# A nanobody against a polyhydroxyalkanoic acid system protein

The starting design is a nanobody that lies against two helical stretches, and their adjoining loops, on a polyhydroxyalkanoic acid system protein from Halieaceae. All structures and effects on binding here are computed, not measured, and may be mistaken.

Target sequence: MSDIRLSRTHSLSSEEREVVMSALVEYLVETLNATVKRSTDRVTFRGKGYGGHVTLDAGTVEGSVRLGGMMKPLKGVISREIGKVLDNYLGAP

Starting nanobody: QVQLVESGGALVQPGGSLRLSCAASGFTGPPNIMRWYRQAPGKEREWVAGMIVAIGKSSYEDSVKGRFTISRDDARNTVYLQMNSLKPEDTAVYYCNVIQGTQYWGQGTQVTVSS

Predicted structure:
Amino acid sequence: MSDIRLSRTHSLSSEEREVVMSALVEYLVETLNATVKRSTDRVTFRGKGYGGHVTLDAGTVEGSVRLGGMMKPLKGVISREIGKVLDNYLGAP
Amino acid sequence: QVQLVESGGALVQPGGSLRLSCAASGFTGPPNIMRWYRQAPGKEREWVAGMIVAIGKSSYEDSVKGRFTISRDDARNTVYLQMNSLKPEDTAVYYCNVIQGTQYWGQGTQVTVSS
Repeated sequence: MSDIRLSRTHSLSSEEREVVMSALVEYLVETLNATVKRSTDRVTFRGKGYGGHVTLDAGTVEGSVRLGGMMKPLKGVISREIGKVLDNYLGAP
Repeated sequence: QVQLVESGGALVQPGGSLRLSCAASGFTGPPNIMRWYRQAPGKEREWVAGMIVAIGKSSYEDSVKGRFTISRDDARNTVYLQMNSLKPEDTAVYYCNVIQGTQYWGQGTQVTVSS
């Protein structure tokens, strides 16, 4: 079902996780004009040509992204770029 | 060579203040996350404060909120922890921690709060 799945361990405190998730919601809504639903550890989003979720719990970040037909050929590139961002901000696994 | 060097730890009386510094060198760009941890005798190391540089936001452990402030000097690649209204339970070795690609630790600086 999802085109991109990523998972990483991390060392973020609960306070740091809240900052990250709030910033993610703000980016999705303000920059990407996505529809977002937020629970404590999870953000679910839907936009033009994509949808998915991010779960950020006490030791793990997990993400799932579905791509529309026009974006599906870019799956490999998008996945690699997301992985690089995660390594840079959370530390390499 | 990445290096983190903490300084500023001292013996102070309860209610006093200290400013800790963490000088960072050898990074190929600004760090992404800068933090302070502390470890009291016989306890595990615990997170105290952090700054996520790309977002421009700081956060604090509940017991230090309102008393401690993390800040950064962009020009000198140095992070600070201003500690006010110190209590005996703040006694610990304080460690600087940075994430950029991987996690880096300093050697620590001793803070002792005692009358």

Numbering runs sequentially along each chain, without an antibody scheme. The nanobody's CDR1 residue Arg35 hydrogen-bonds to target Ser11 and forms a salt bridge with Glu16, which framework Trp47 also hydrogen-bonds. CDR2 covers target Glu15, Val19 and Ala23 on one helix and reaches Tyr89 on the other. The nanobody's Asn32, Ile99 and Gly101 meet the target stretch from Asn88 to Ala92.

Every mutation is in the nanobody, and each variant is compared with the working design, the best so far.

## CDR1 and the loops beside it

What do Pro30Glu and Met34Leu do in CDR1?

Prediction: They are expected to stabilize the complex greatly, and both enter the working design. Neither position holds a lasting target contact, before or after. Nearby Asn32, however, trades contact with target Asn88 for Gly91 and a hydrogen bond to the Asp87 backbone, while Ile55 gains target Val20. The effect may be indirect, through loop shape.

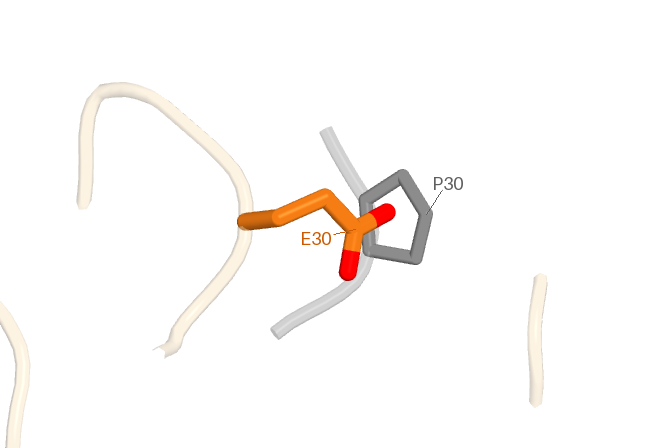
Pro30Glu, with no target residue near enough to draw; close-ups show old side chains gray, new ones orange and target residues blue. Here and below, any dashes link polar atoms that lie close in one sampled model; the text follows the consensus of the predictions, so the two can differ.

How does Ile55Leu in CDR2 fare with Ile99Arg in CDR3?

Prediction: This pair is predicted to impair binding severely, and the variant cannot be placed reliably. Ile55 had rested against target Val19, Val20, Ala23 and Tyr89, while Ile99 grazed Ser11, Leu90 and Gly91. Leucine branches differently and arginine brings charge near Leu90, so either might be responsible.

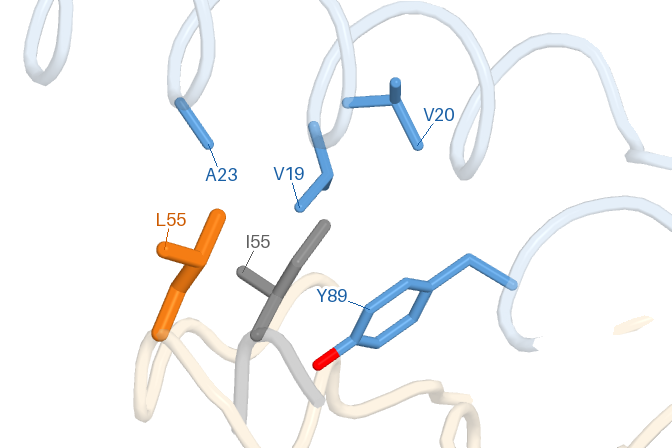
Ile55Leu beside target Val19, Val20, Ala23 and Tyr89.

What about Arg35Tyr with Ala54Leu?

Prediction: Strong destabilization is predicted, with no dependable binding geometry. Tyrosine cannot reproduce Arg35's salt bridge to target Glu16 and may disturb its hydrogen bonds to Ser11. Leucine might also crowd target Tyr89, where the small Ala54 sat.

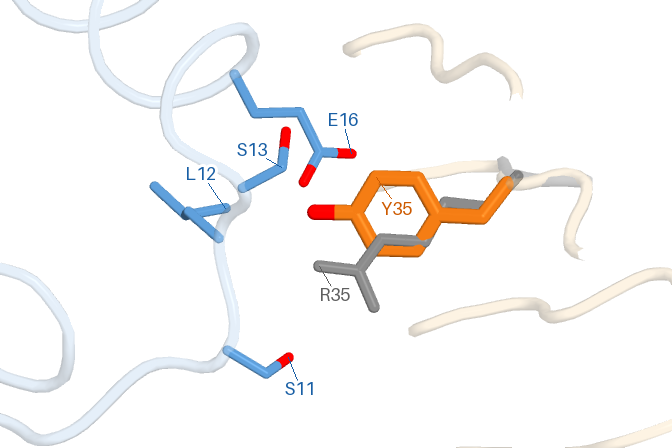
Arg35Tyr overlaid on the earlier pose, near target Ser11, Leu12, Ser13 and Glu16.

What happens when Glu30Pro restores the proline and Ile33Arg adds a charge?

Prediction: The combination is predicted to be highly deleterious. Ile33 had only brushed the target, whereas Arg33 hydrogen-bonds to Ser11 and the Leu90 backbone and pairs with Glu16. But Arg35 and Trp47 lose their bonds to Glu16, and Asn32 its bond to Asp87. The new arginine seems to compete with existing partners, though the proline, itself without steady contacts, may contribute.

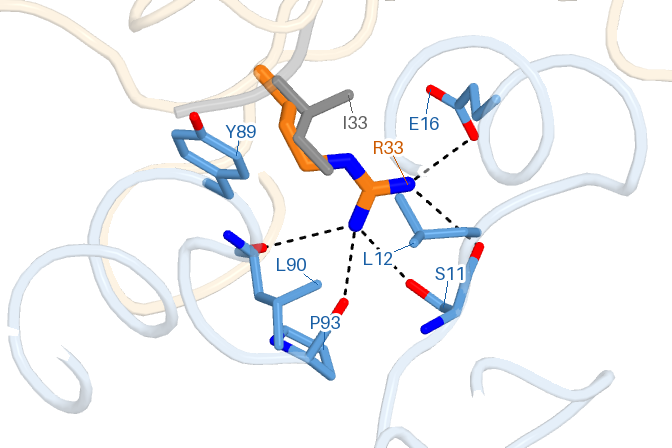
Ile33Arg among target Ser11, Glu16, Tyr89 and Leu90.

## CDR2, the facing helix and the flanking loops

How does CDR2 respond to Ile55Val and Ser59Arg?

Prediction: Binding is predicted to suffer badly, and no trustworthy pose emerges. Valine offers one carbon fewer to the hydrophobic patch around target Val20. Arginine could in principle pair with target Glu15, but may be too bulky for the place Ser59 occupied against it.

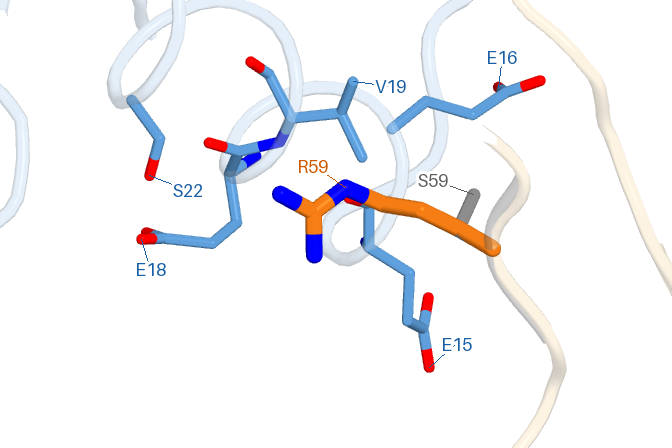
Ser59Arg overlaid on the earlier pose, near target Glu15, Glu16, Glu18 and Val19.

What follows from Ile55Gln with Gly101Ser in CDR3?

Prediction: The complex is predicted to be much less stable, its arrangement uncertain. Glutamine brings a polar amide to the greasy surface that Ile55 covered. Serine adds a side chain where Gly101 skimmed target Gly91 and Ala92, possibly restricting the loop.

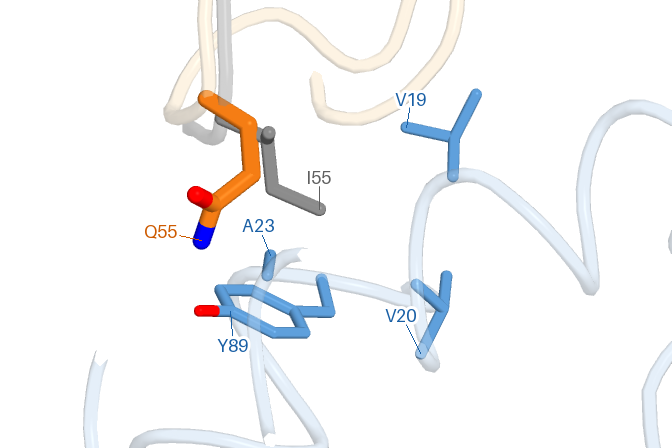
Ile55Gln overlaid on the earlier pose, beside target Val19, Val20, Ala23 and Tyr89.

What if CDR1 takes Asn32Met and Ile33Phe?

Prediction: These are predicted to impair binding sharply, leaving no convincing placement. Methionine lacks the amide of Asn32, which hydrogen-bonded to the backbone of target Asp87 and Asn88. A rigid phenyl ring may also fit poorly where Ile33 lay between target Leu12, Glu16, Tyr89 and Leu90.

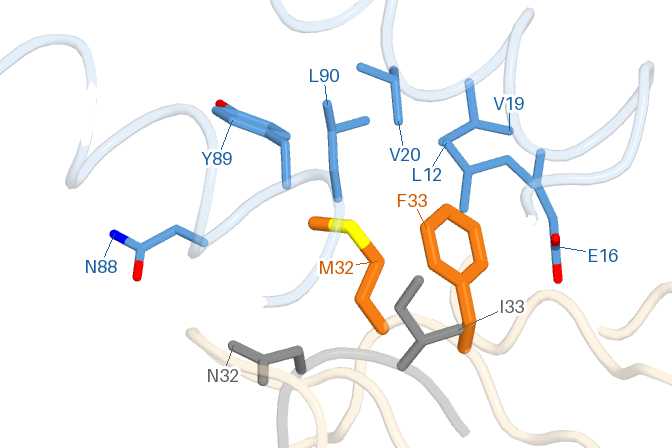
Ile33Phe and Asn32Met near target Leu12, Glu16, Asn88, Tyr89 and Leu90.

Where do Ser59Ala and the CDR3 mutation Thr102Arg lead?

Prediction: They are predicted to improve binding and join the working design. Ala59 keeps serine's contact with target Glu15 and adds Glu16, suggesting that the hydroxyl is dispensable. Position 102 has no persistent contact either way. Asn32 swaps its bond to target Asp87 for one to the Asn88 side chain, and Ile99 settles against Gly91. Neither mutation can be credited alone.

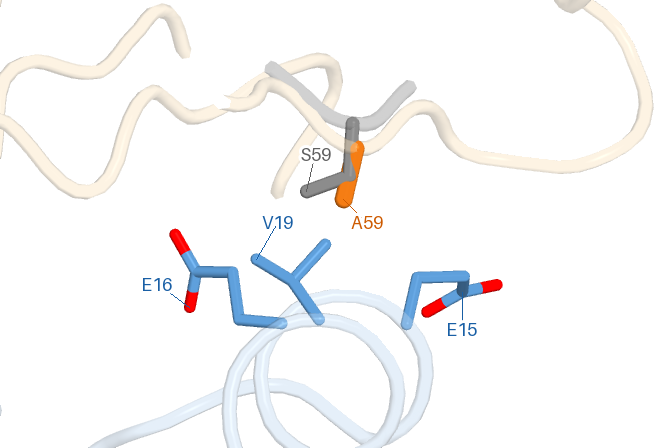
Ser59Ala beside target Glu15, Glu16 and Val19.

How does Ile55Leu behave when paired with Gly101Ala?

Prediction: The pair is predicted to destabilize the complex. Leu55 retains target Val20, Ala23 and Tyr89 but loses Val19, as does Ile52, although Lys57 picks it up. Ala101 still grazes target Gly91 and Pro93, but no longer Ala92. Isoleucine's shape may matter as well as its hydrophobicity.

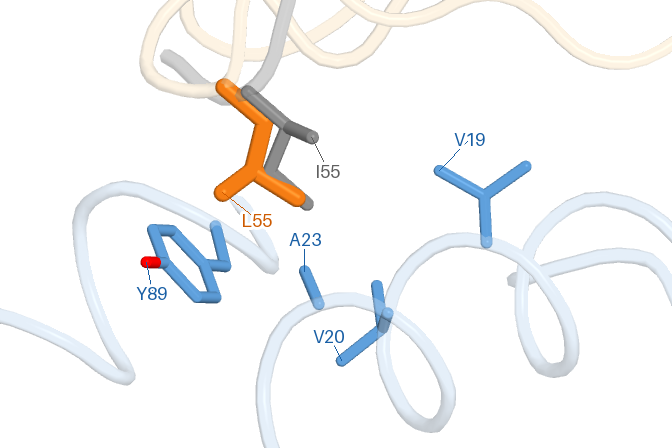
Ile55Leu against target Val19, Val20, Ala23 and Tyr89.

## The polar and hydrophobic contacts of CDR1 and CDR2

What comes of Asn32Phe with Arg35Glu?

Prediction: A large loss of binding is predicted, with no reliable pose. Phenylalanine cannot supply asparagine's side-chain hydrogen bonds to target Asn88. Glutamate replaces the positive partner of target Glu16 with a like charge, which probably repels it.

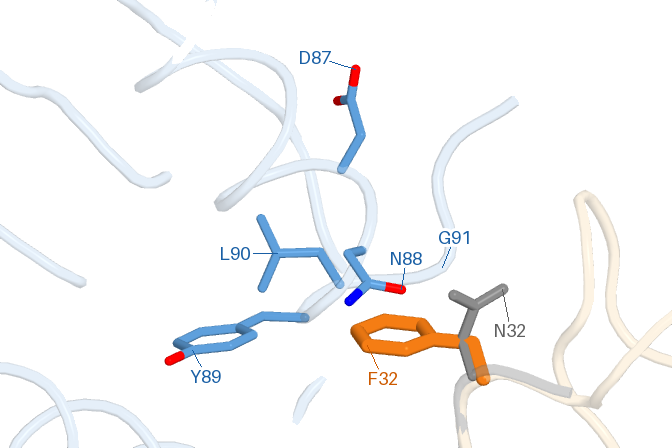
Asn32Phe overlaid on the earlier pose, near target Asp87, Asn88, Tyr89 and Gly91.

And Asn32Ser with Ala59Val?

Prediction: This variant is predicted to be deleterious. Ser32, perhaps too short, loses the hydrogen bonds to target Asn88 and only skims that region, while Ile99 loses Gly91. Val59 keeps target Glu15 and Glu16 and adds Val19, which Lys57 also reaches, but these additions evidently do not compensate.

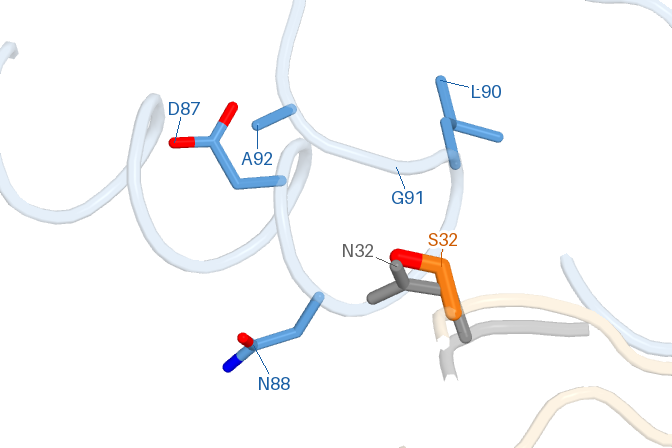
Asn32Ser near target Asp87, Asn88, Leu90 and Gly91.

What do Ala54Gly and Ile55Gly do to CDR2?

Prediction: They are predicted to destabilize the complex heavily, and its geometry becomes unclear. Both side chains that lay against target Tyr89 disappear, along with Ile55's cover of Val19, Val20 and Ala23. Adjacent glycines probably loosen the loop too.

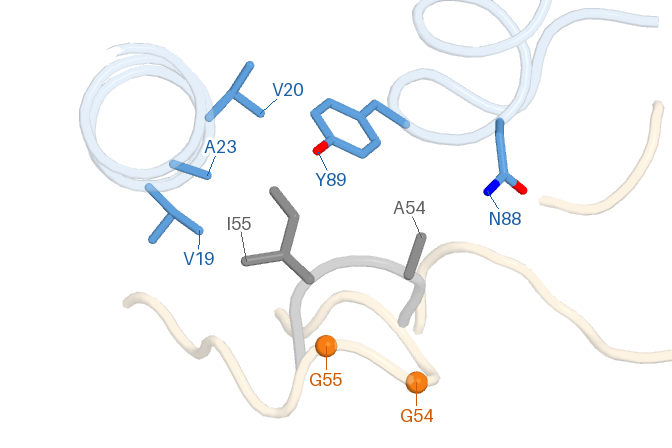
Ala54Gly and Ile55Gly overlaid on the earlier pose, near target Val19, Val20, Ala23 and Tyr89.

How about Ile33Val with Ser58Leu?

Prediction: Binding is predicted to be greatly impaired. The shorter Val33 loses isoleucine's contact with target Leu90, while Leu58, like serine, only grazes Val19. Ile52 and Ile55 leave Val19, and Asn32 loses a bond to Asn88. Ile52 gains target Val20, Lys57 gains Val19 and Gln103 bonds to Ser11, so the interface seems to shift into a poorer fit.

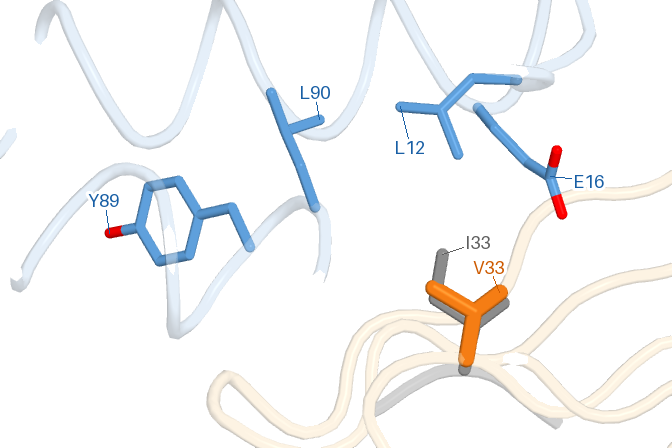
Ile33Val among target Leu12, Glu16, Tyr89 and Leu90.

## CDR3 and the neighbouring surfaces

What changes with Gln100Tyr and Gln103Glu in CDR3?

Prediction: The pair is predicted to be neutral and is not kept. Neither new residue engages the target consistently, and only Gln103 had brushed it, at Ser11. Ile52 gains target Val20 while Asn32 loses a bond to Asn88. These side chains appear peripheral.

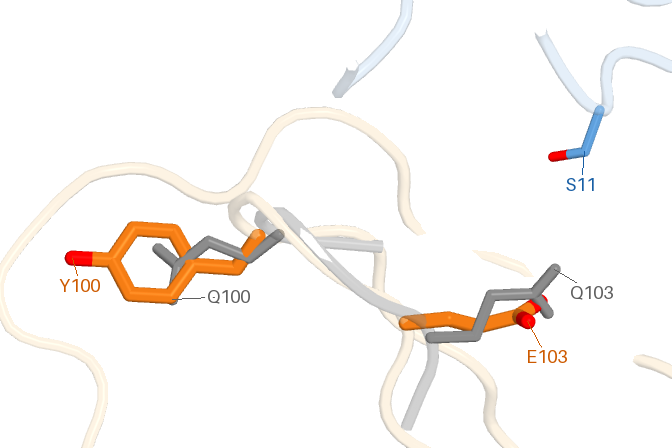
Gln103Glu and Gln100Tyr, with target Ser11.

What is the effect of Ile33Met with Gln100Gly?

Prediction: Together they are predicted to be beneficial, and the working design takes both. Met33 rests on target Tyr89 where isoleucine met Leu90, and Gly100 comes lightly against Asn88. Asn32 gives up a hydrogen bond and Gly91 to lie against Asn88 and Tyr89. Ala54 leaves Tyr89, and Lys57 gains Val19. A flexible methionine, a more pliable CDR3, or both may let the loops settle.

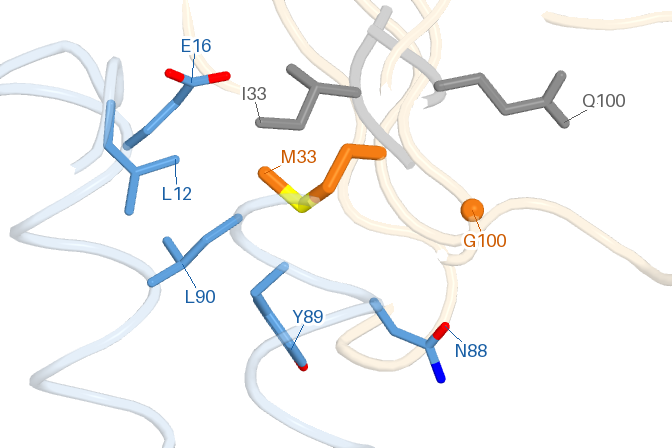
Ile33Met and Gln100Gly near target Leu12, Glu16, Asn88, Tyr89 and Leu90.

How does Arg35Tyr fare alongside Ile99Thr?

Prediction: Severe destabilization is predicted, and the nanobody finds no credible position. The salt bridge to target Glu16 again loses its positive partner. Threonine is also smaller and more polar than Ile99, which now lies against target Tyr89 and Leu90.

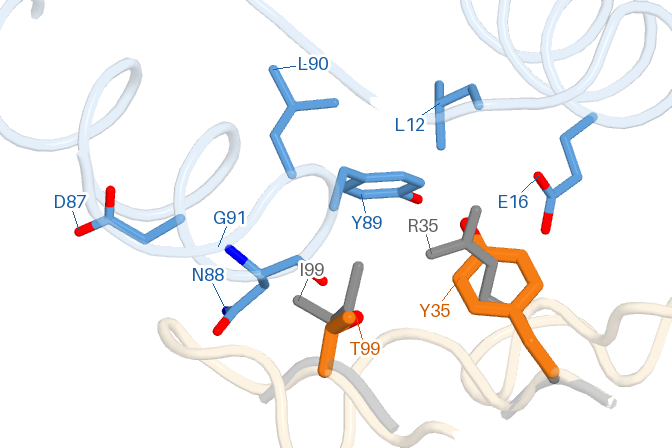
Arg35Tyr and Ile99Thr overlaid on the earlier pose, near target Leu12, Glu16, Tyr89 and Leu90.

What results from Ala59Gly with Gly101Ser?

Prediction: The two are predicted to be strongly deleterious, with the pose unresolved. Glycine removes the methyl group resting on target Glu15. Gly101 was making backbone hydrogen bonds to target Asn88 and Ala92, a close approach that serine may obstruct.

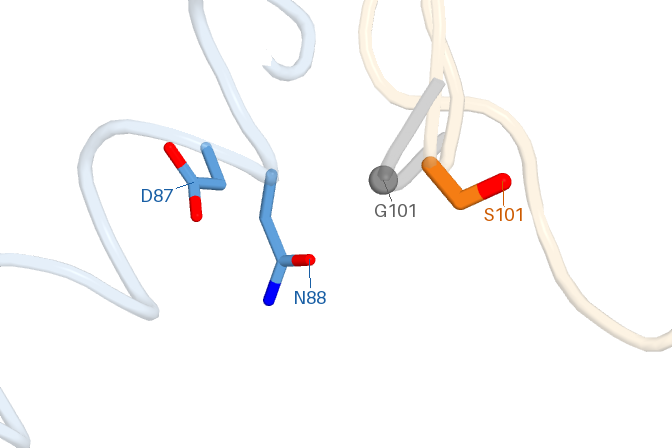
Gly101Ser beside target Asp87 and Asn88.

What if Gly101Ser comes with Lys57Val?

Prediction: Binding is predicted to fall steeply, again without a dependable pose. Valine may not reach target Val19 as lysine's long chain did. Gly101Ser has now accompanied three different mutations in poor variants, which implicates it without isolating it.

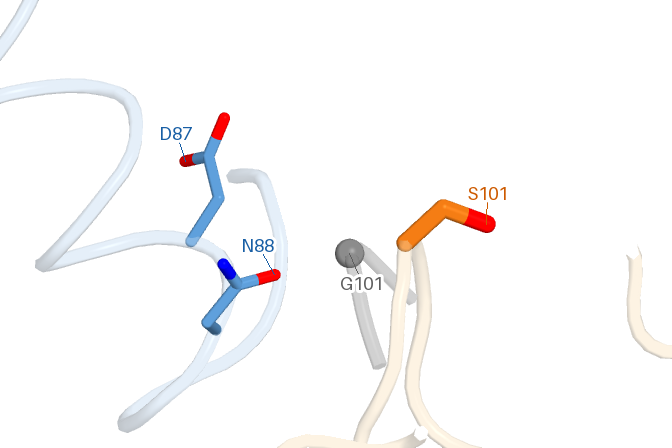
Gly101Ser overlaid on the earlier pose, beside target Asp87 and Asn88.

What do Arg35Lys and Ile52Val do?

Prediction: They are predicted to impair binding. Lys35 keeps the salt bridge to target Glu16 but loses the hydrogen bond to the Ser11 backbone, suggesting that arginine's branched head serves both at once. Val52 retains target Val19 and Tyr89, yet Ile55 loses Tyr89 and Lys57 loses Val19.

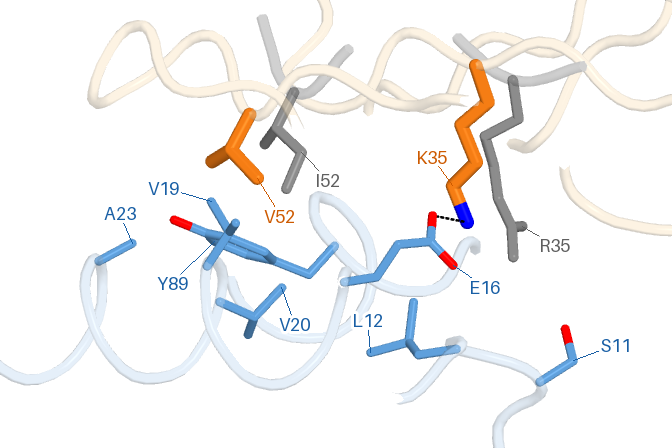
Ile52Val and Arg35Lys near target Ser11, Glu16, Val19 and Tyr89.

## What the target wants

The best design overall carries Pro30Glu, Ile33Met, Met34Leu, Ser59Ala, Gln100Gly and Thr102Arg. Its interface is modelled with confidence, and it is predicted to bind far better than the start.

Final nanobody: QVQLVESGGALVQPGGSLRLSCAASGFTGEPNMLRWYRQAPGKEREWVAGMIVAIGKSAYEDSVKGRFTISRDDARNTVYLQMNSLKPEDTAVYYCNVIGGRQYWGQGTQVTVSS

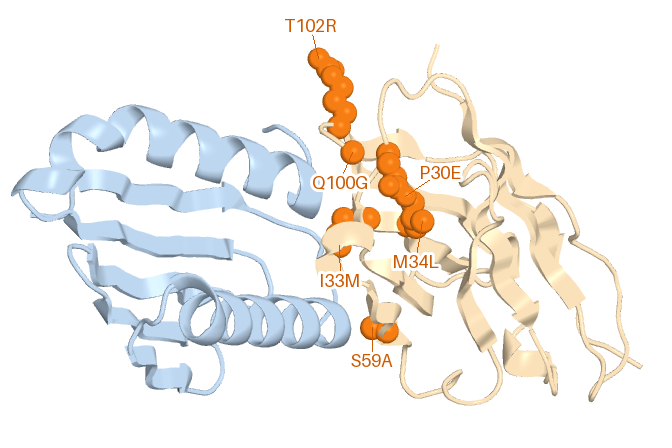
The final complex, with the target pale blue, the nanobody pale orange and side chains that differ from the start as orange spheres.

Mutations came in pairs, so lessons about single positions are inferences. The predictions favor arginine at nanobody position 35, linking target Ser11 and Glu16, with Trp47 alongside. They favor hydrophobic cover for target Val19, Ala23, Tyr89 and Leu90, supplied by Ile52, Ile55, Ile99 and the flexible Met33, with Lys57 at the edge.

Closer quarters seem to call for compact residues: Asn32 beside target Asn88, Ala59 against Glu15, and Gly101, whose backbone bonds to Asn88 and Ala92. Glu30, Leu34, Gly100 and Arg102 are worth retaining, though they make little or no direct contact.

The predictions argue against a competing arginine at position 33, loss of the positive charge at 35, bulk at 32 or 59, and any side chain at 101. They also discourage shrinking, reshaping or adding polarity to the isoleucines that cover the target's hydrophobic surface.